# Reshaping a minibinder against a Domibacillus sporulation protein

The target was a sporulation protein from Domibacillus. Its binding site lay along beta strands, where a run of hydrophobic side chains was flanked by charged ones.

Target sequence: MLNKLMSQVKGRIGSPHIDLLLDKKEFTPGEKVTGSFIIKSGLFEQKLSRLECDLVTGNTSKKSPAADAIMIFMSEYIPPNTSKQIPFSFQLPAHMDGSRYYFETKLCFGDGKKCVEQDPIHVTQPSFS

Starting 71-residue minibinder: QDEKEKEKEKMFKEVKSIVSRKIKKDVDDYEWHLVEQKGKITLRVKIGKKLYIFYFDKDLNLLSEYVEEIQ

Backbone model:
């Protein structure tokens, strides 16, 4: 257990990264999604330039945009060894008939570094009656 | 898409230009962030102990503005 946890932490120590932490991961179409972006600077000060989050549908072979969730352009510095939390809220489309959905988050830093994270969600269709 | 990102960058440059003229200070000299969601645009600019907040619609009409004191 400790070695597994340390391996995960070790893979991110020192480098900048972003996580999208959703309050839940199961939804119906039209439902409001809430959560937070967690941006970590790593060992060095980072200039934040751009954060883009999109709802995407598809599989490994083909993906398609489903919706723009949020776009943030920035000129802001994060000190070394620190993190920044950005609240996230997004209304899912009322019509969702794709097979798999996930949020794709892209964070660009001023020095050209990029972080990309994908966060799957499960969308359940309402019952027909 | 790269093309959609270029269009948004161009639009946001215009928003920053509008605000810079209004406050008579270049926004790019300060820490700022500009959020776009569902056509609503919010620009926040930190200048000293003040946070200037501007709300725009998708057609770049200034809807409201606000100033907060930061401790």
């Amino acid at each position: 257990m400790l070695n597994k946890l340390m391996s995960q932490v070790k893979g991110r120590i020192g480098s900048p990264h972003i996580d999208l932490l959703l309050d839940k991961k199961e939804f119906t179409p039209g439902e409001k999604v809430t959560g937070s972006f967690i941006i970590k600077s790593g060992l060095f000060e980072q200039k934040l330039s751009r954060l883009e989050c999109d709802l995407v549908t598809g599989n490994t072979s083909k993906k398609s945009p489903a919706a723009d969730a949020i776009m943030i352009f920035m000129s802001e510095y994060i000190p070394p060894n620190t993190s920044k939390q950005i609240p996230f809220s997004f209304q899912l489309p009322a019509h969702m008939d794709g097979s798999r959905y996930y949020f794709e988050t892209k964070l660009c830093f001023g020095d050209g570094k990029k972080c990309v994270e994908q966060d799957p969600i499960h969308v359940t269709q309402p019952s027909f009656s | 898409q790269d093309e959609k990102e270029k269009e948004k960058e161009k639009m946001f440059k215009e928003v920053k230009s509008i605000v810079s003229r209004k406050i008579k200070k270049d926004v790019d000299d300060y820490e700022w962030h500009l959020v776009e969601q569902k056509g609503k645009i919010t620009l926040r600019v930190k200048i000293g102990k003040k946070l200037y907040i501007f709300y725009f619609d998708k057609d770049l009409n200034l809807l409201s503005e606000y100033v907060e004191e930061i401790q």

All structures and binding effects here were computed, not measured in a laboratory.

The binder's first strand paired with the target backbone at Met71, Phe73 and Ser75, while its first helix covered the side chains of target Met71 and Phe73. Each design mutated the parent sequence, meaning the best binder so far, and was compared with it.

## Glu9→Leu/Glu31→Phe/Glu36→Gln

With Glu9→Leu/Glu31→Phe/Glu36→Gln in place, the binder was predicted to hold the target more loosely. In the parent sequence, helix residue Glu9 formed a salt bridge with target Arg50, loop residue Glu31 lay against target Glu76, and Glu36 joined the strand pairing. The variant could not be placed reliably, leaving the cause unresolved.

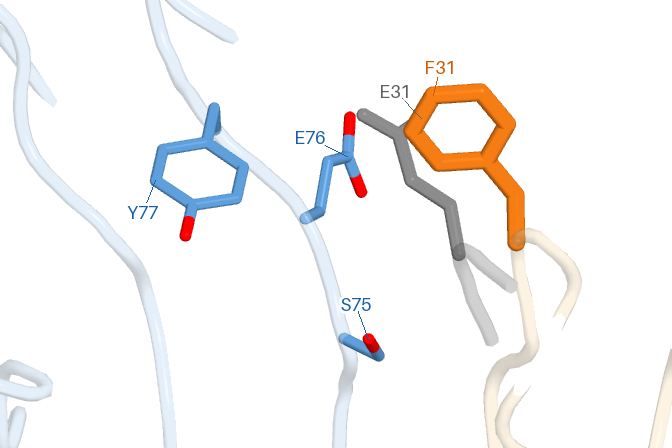
Glu31→Phe beside target Ser75, Glu76 and Tyr77, with the old side chain gray, the new one orange and target residues blue. Each close-up shows one of several predicted models, with close polar atoms joined by dashes; the description keeps to bonds found in a majority of the models.

## Phe12→Tyr

For the binder carrying Phe12→Tyr, predicted association was on par with the parent sequence, which was kept. Either ring reached from the helix to target Phe73, and the added hydroxyl apparently offered nothing extra.

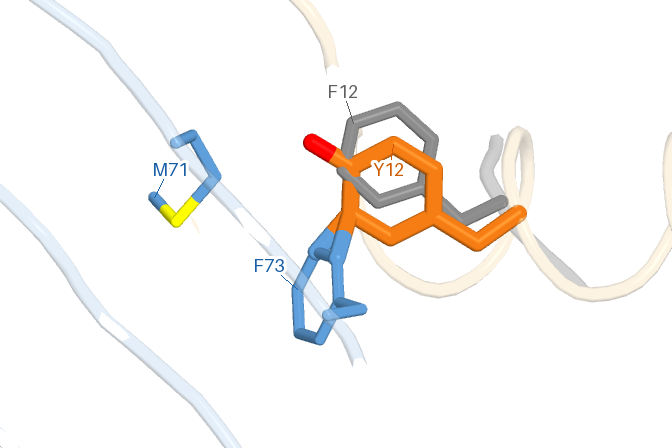
Phe12→Tyr with target Met71 and Phe73.

## Glu31→Ala

All told, the Glu31→Ala variant was expected to bind more weakly. Alanine removed a negative charge close to target Glu76, but also gave up the packing there and only grazed target Ser75. That packing may have mattered more than the repulsion.

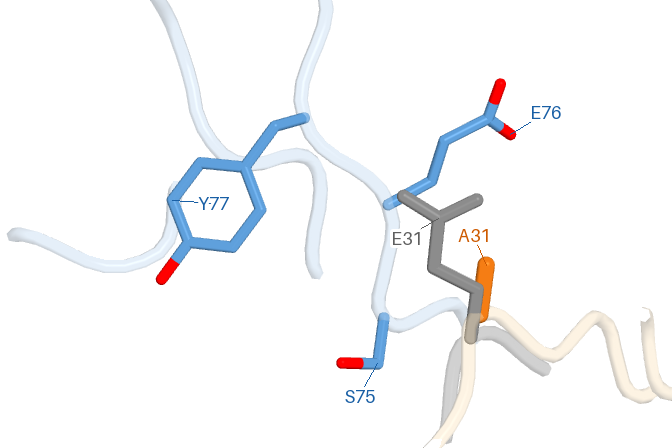
Glu31→Ala near target Ser75, Glu76 and Tyr77.

## Trp32→Ile

Trp32→Ile was a loss for predicted binding. On the first strand, tryptophan had spread across target Phe73, Met74 and Ser75. Isoleucine kept the backbone hydrogen bond to Ser75 but missed Met74, and binder Glu9 slipped off Phe73. The broad indole ring probably covered this surface better.

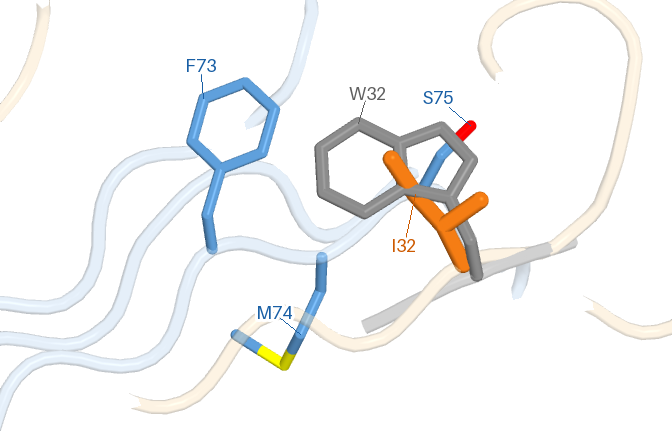
Trp32→Ile with target Phe73, Met74 and Ser75.

## Glu9→Asn/Trp32→Gln/Gln37→His

The computed outcome of Glu9→Asn/Trp32→Gln/Gln37→His was a large loss in binding. It replaced the partner of target Arg50, the indole ring, and a glutamine that hydrogen-bonded to the target backbone at Ala69 and Ser89. No dependable structure emerged, and any of these mutations could have contributed.

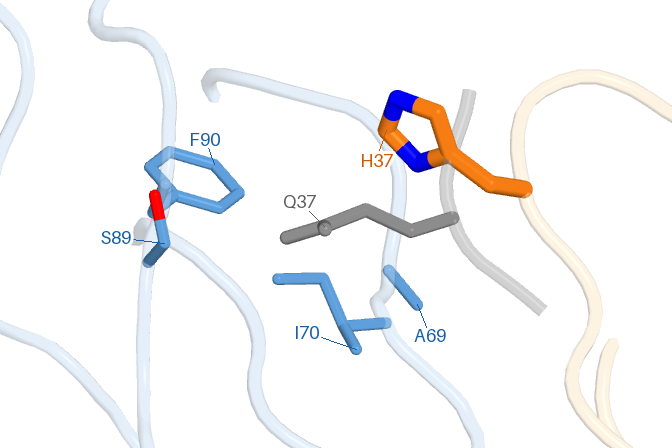
Gln37→His among target Ala69, Ile70, Ser89 and Phe90.

## Glu5→Pro/Phe12→Ser/Gln37→Lys

Once Glu5→Pro/Phe12→Ser/Gln37→Lys was introduced, modelled binding loosened. Pro5 only brushed the target, while Ser12 still met target Phe73. Lys37 kept the hydrogen bond to target Ser89 but not Ala69, and binder Glu9 lost its salt bridge. Proline may also have unsettled the helix.

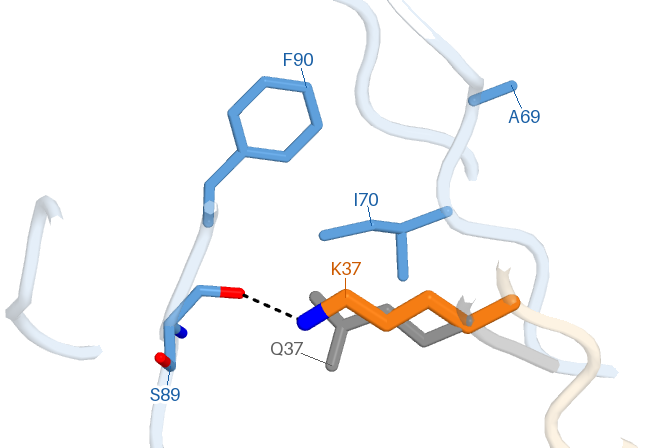
Gln37→Lys among target Ala69, Ile70, Ser89 and Phe90.

## His33→Met

With His33→Met, predicted association was strongly favored, and this design became the parent sequence. Histidine on the first strand had rested against target Met74, whereas methionine reached target Ile72 as well. A flexible, nonpolar chain likely suited these hydrophobic neighbors better than a polar ring.

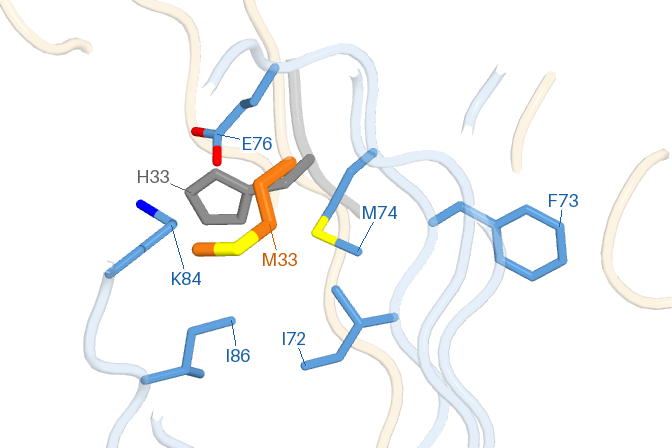
His33→Met with target residues including Ile72, Met74, Glu76 and Ile86.

## Phe12→Tyr alongside Met33

On the new parent sequence, the Phe12→Tyr variant was predicted to bind about as before and was set aside. Phenylalanine now touched both target Met71 and Phe73, while tyrosine touched only Phe73, suggesting that this Met71 contact was dispensable.

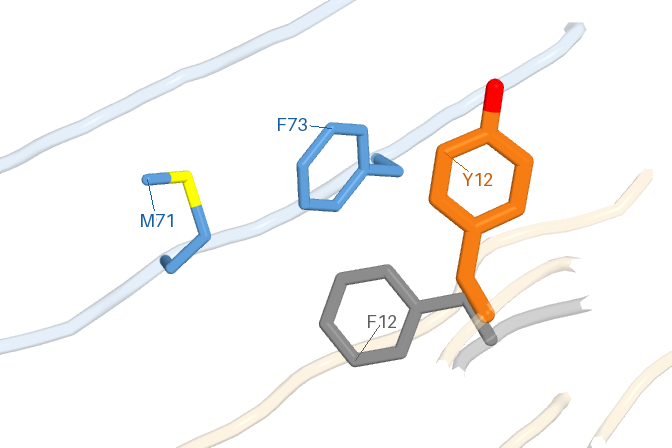
Phe12→Tyr beside target Met71 and Phe73.

## Lys8→Tyr/Glu31→His/Trp32→Val

Lys8→Tyr/Glu31→His/Trp32→Val was a major setback for predicted binding. Tyr8 added contact with target Phe73, but His31 and Val32 scarcely reached the target, and hydrogen bonds to its backbone at Tyr77 and Ser75 disappeared. Loosening this end of the strand plausibly outweighed the added packing.

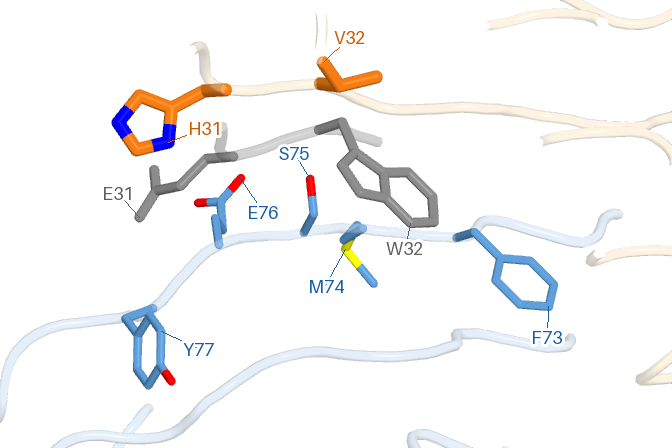
Trp32→Val and Glu31→His along target Phe73 through Tyr77.

## Lys4→Arg/Lys8→Val/Arg44→Ser

The modelled result of Lys4→Arg/Lys8→Val/Arg44→Ser was essentially unchanged binding, so the parent sequence stayed. Arg4 preserved the salt bridge to target Asp68 and joined Val8 against target Met71. Position 44, on the binder's second strand, had no lasting target contact before or after.

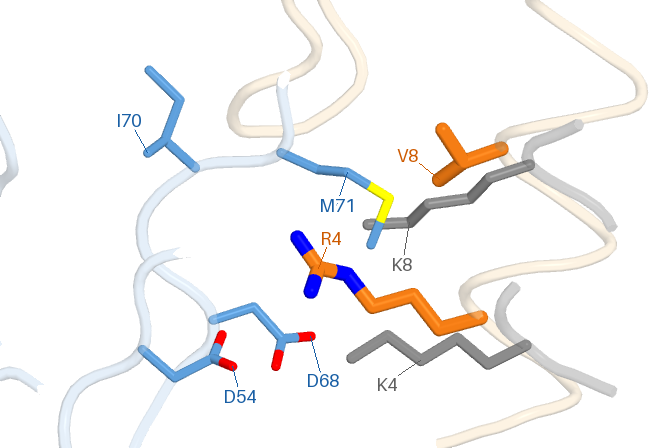
Lys4→Arg and Lys8→Val with target Asp54, Asp68, Ile70 and Met71.

## Lys8→Trp

With Lys8→Trp, the binder was expected to bind much as before, and the mutation was not kept. Tryptophan touched target Phe73 in addition to Met71, but binder Glu9 lost Phe73 and binder Phe12 lost Met71. The bulky ring seemed mostly to redistribute the packing.

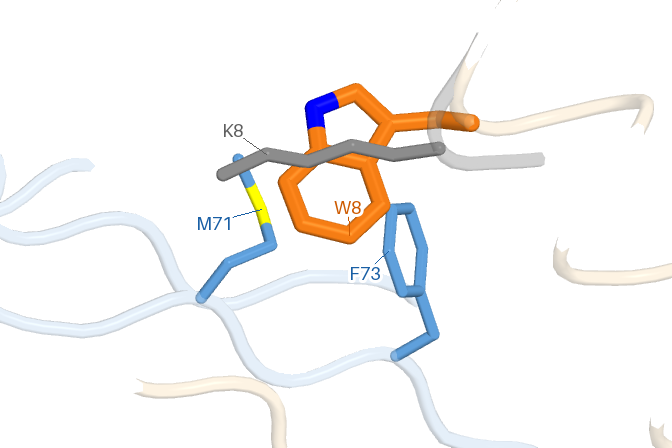
Lys8→Trp beside target Met71 and Phe73.

## Lys4→Arg/Lys8→Val/Ser17→Lys

For Lys4→Arg/Lys8→Val/Ser17→Lys, computed association was favored over the parent sequence, and all three mutations were carried forward. Arg4's broad charged group bridged to target Asp54 as well as Asp68, and both Arg4 and Val8 lay against target Met71. Helix position 17 stayed off the interface. The added salt bridge may have helped, but the same pair had brought no gain alongside Arg44→Ser, so the credit remained uncertain.

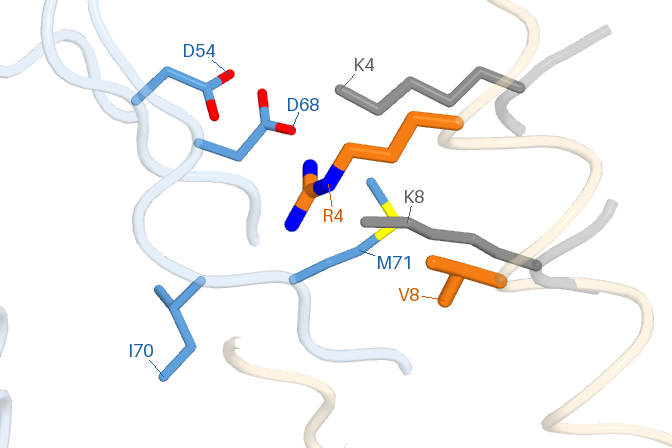
Lys4→Arg and Lys8→Val near target Asp54, Asp68, Ile70 and Met71.

## Glu31→Phe

Overall, the Glu31→Phe variant was predicted to bind more weakly. Phenylalanine still leaned on target Tyr77 but lost the hydrogen bond to its backbone, along with contact with target Glu76. As with alanine, a nonpolar group apparently could not replace glutamate's hydrogen-bonding tip.

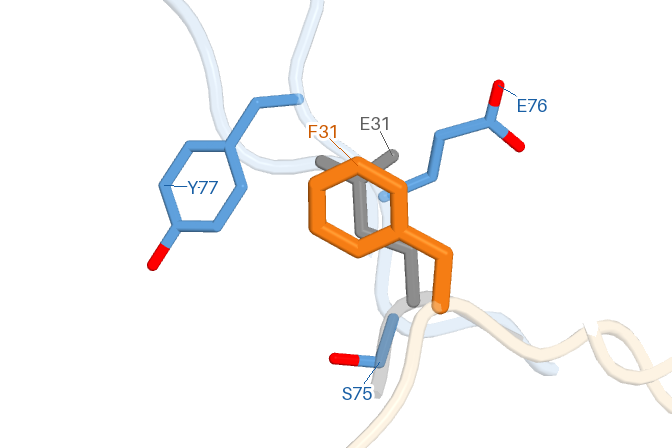
Glu31→Phe with target Ser75, Glu76 and Tyr77.

## Glu5→Arg/Phe12→Leu/Val35→Ile

Glu5→Arg/Phe12→Leu/Val35→Ile was a gain for predicted binding and became the parent sequence. Glu5 had bridged to target Arg50 while sitting near the like charge of target Glu52. Arg5 lay across target Arg50, Met71 and Phe73, despite sharing Arg50's charge. Leu12 stayed on target Phe73, and Ile35 on target Ile70 and Ile72.

Elsewhere, binder Gln1 gained a hydrogen bond to target Asp54, and binder Val8 reached Phe73. Fuller packing was a plausible explanation, though no mutation was tested alone.

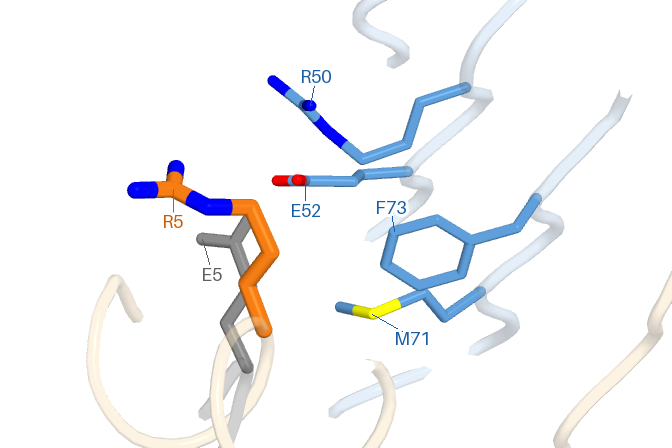
Glu5→Arg among target Arg50, Glu52, Met71 and Phe73.

## Arg5→Leu/Glu9→Ala/Lys38→Asn

The computed outcome of Arg5→Leu/Glu9→Ala/Lys38→Asn was no real change in binding, and the parent sequence stood. Leu5 covered the same target residues as arginine, Ala9 still met target Phe73, and loop position 38 lost only a glancing contact with target Gln91. Packing seemed more important here than charge.

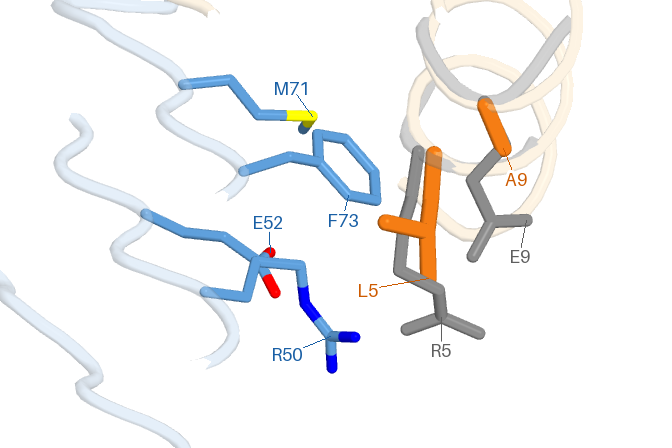
Arg5→Leu and Glu9→Ala with target Arg50, Glu52, Met71 and Phe73.

## Glu9→Val/Leu34→Arg/Glu36→Asp

After Glu9→Val/Leu34→Arg/Glu36→Asp, the binder was modelled to bind far more loosely. Val9 still touched target Phe73, but positions 34 and 36 lost their backbone hydrogen bonds to target Phe73 and Met71. The binder shifted, and its Arg4 parted from target Asp68. Disrupted strand pairing was the likely cause, perhaps encouraged by aspartate's poor fit in beta strands.

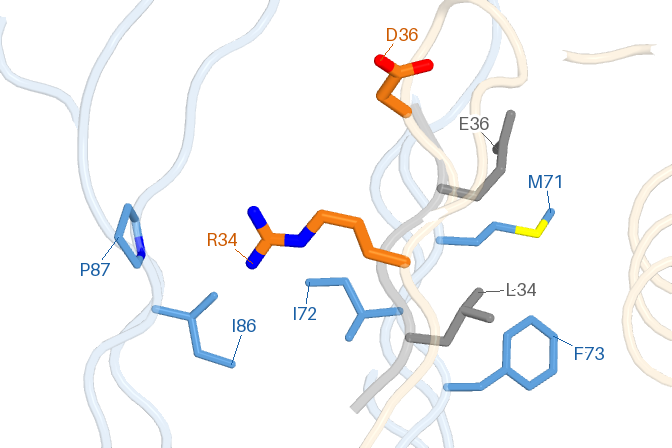
Leu34→Arg and Glu36→Asp near target Met71, Ile72, Phe73, Ile86 and Pro87.

## Val8→Tyr/Leu34→Ile/Lys38→Leu

All told, the Val8→Tyr/Leu34→Ile/Lys38→Leu variant was expected to bind much more weakly. Tyr8 and Ile34 kept their predecessors' contacts, and Leu38 remained marginal. Binder Gln1 lost its bond to target Asp54 and some packing disappeared, yet binder Arg5 gained a salt bridge with target Glu52. The contacts did not explain so large a drop.

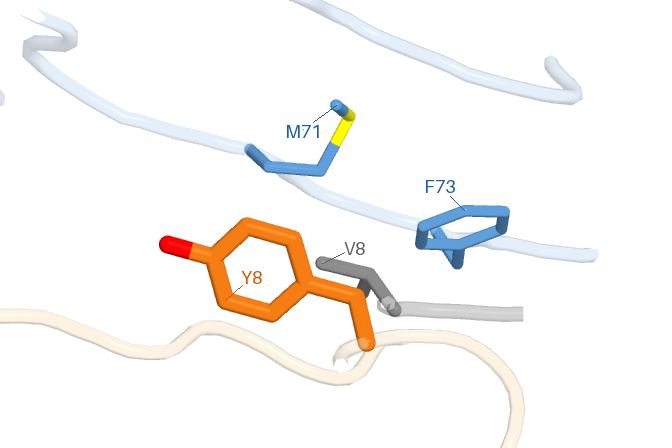
Val8→Tyr beside target Met71 and Phe73.

## Leu12→Glu

Leu12→Glu was a loss for modelled binding. Leucine had rested on target Phe73, while glutamate found no stable partner, probably because a negative charge suited the aromatic surface poorly. Along the helix, binder Glu7 gained a salt bridge with target Arg50, but binder Gln1 and Arg4 lost their links to target Asp54 and Asp68.

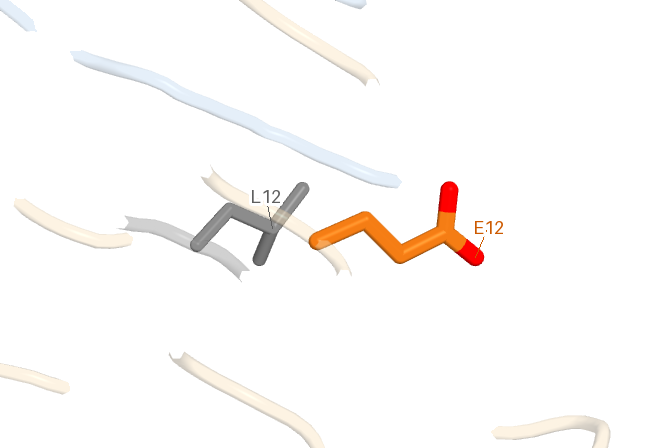
Leu12→Glu with the old binder laid onto the new pose and no target residue near enough to draw.

## The resulting binder

The best design came from the Glu5→Arg/Phe12→Leu/Val35→Ile step and also carried His33→Met and Lys4→Arg/Lys8→Val/Ser17→Lys. Its interface was confidently modelled, and its predicted binding was far better than the starting binder's.

Final sequence: QDERRKEVEKMLKEVKKIVSRKIKKDVDDYEWMLIEQKGKITLRVKIGKKLYIFYFDKDLNLLSEYVEEIQ

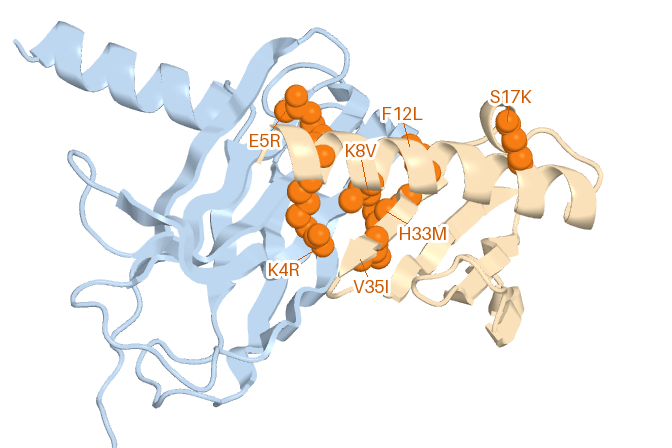
The whole final complex, with the target pale blue, the binder pale orange and mutated side chains as orange spheres.

## What this target wants from a binder

The predictions favored an intact paired strand, with binder positions 32, 34 and 36 hydrogen-bonded to target Ser75, Phe73 and Met71. Methionine at 33, against target Ile72 and Met74, gave the only gain traceable to a single mutation. The broad ring of Trp32 and the polar tip of Glu31 each beat their replacements. The best design also placed a branched hydrophobic residue at 35 and a hydrogen-bonding glutamine at 37.

On the helix, the predictions favored designs with arginine at 4, near target Asp54 and Asp68, and side chains at 5, 8 and 12 that covered target Met71 and Phe73. This face was more tolerant, accepting arginine or leucine at 5, valine or tryptophan at 8, and leucine or an aromatic ring at 12.

They argued against glutamate at 12, nonpolar residues at 31 and smaller residues at 32. Every design that altered Leu34, Glu36 or Gln37 also had weaker predicted binding, though always alongside other mutations, so keeping those residues was the cautious choice.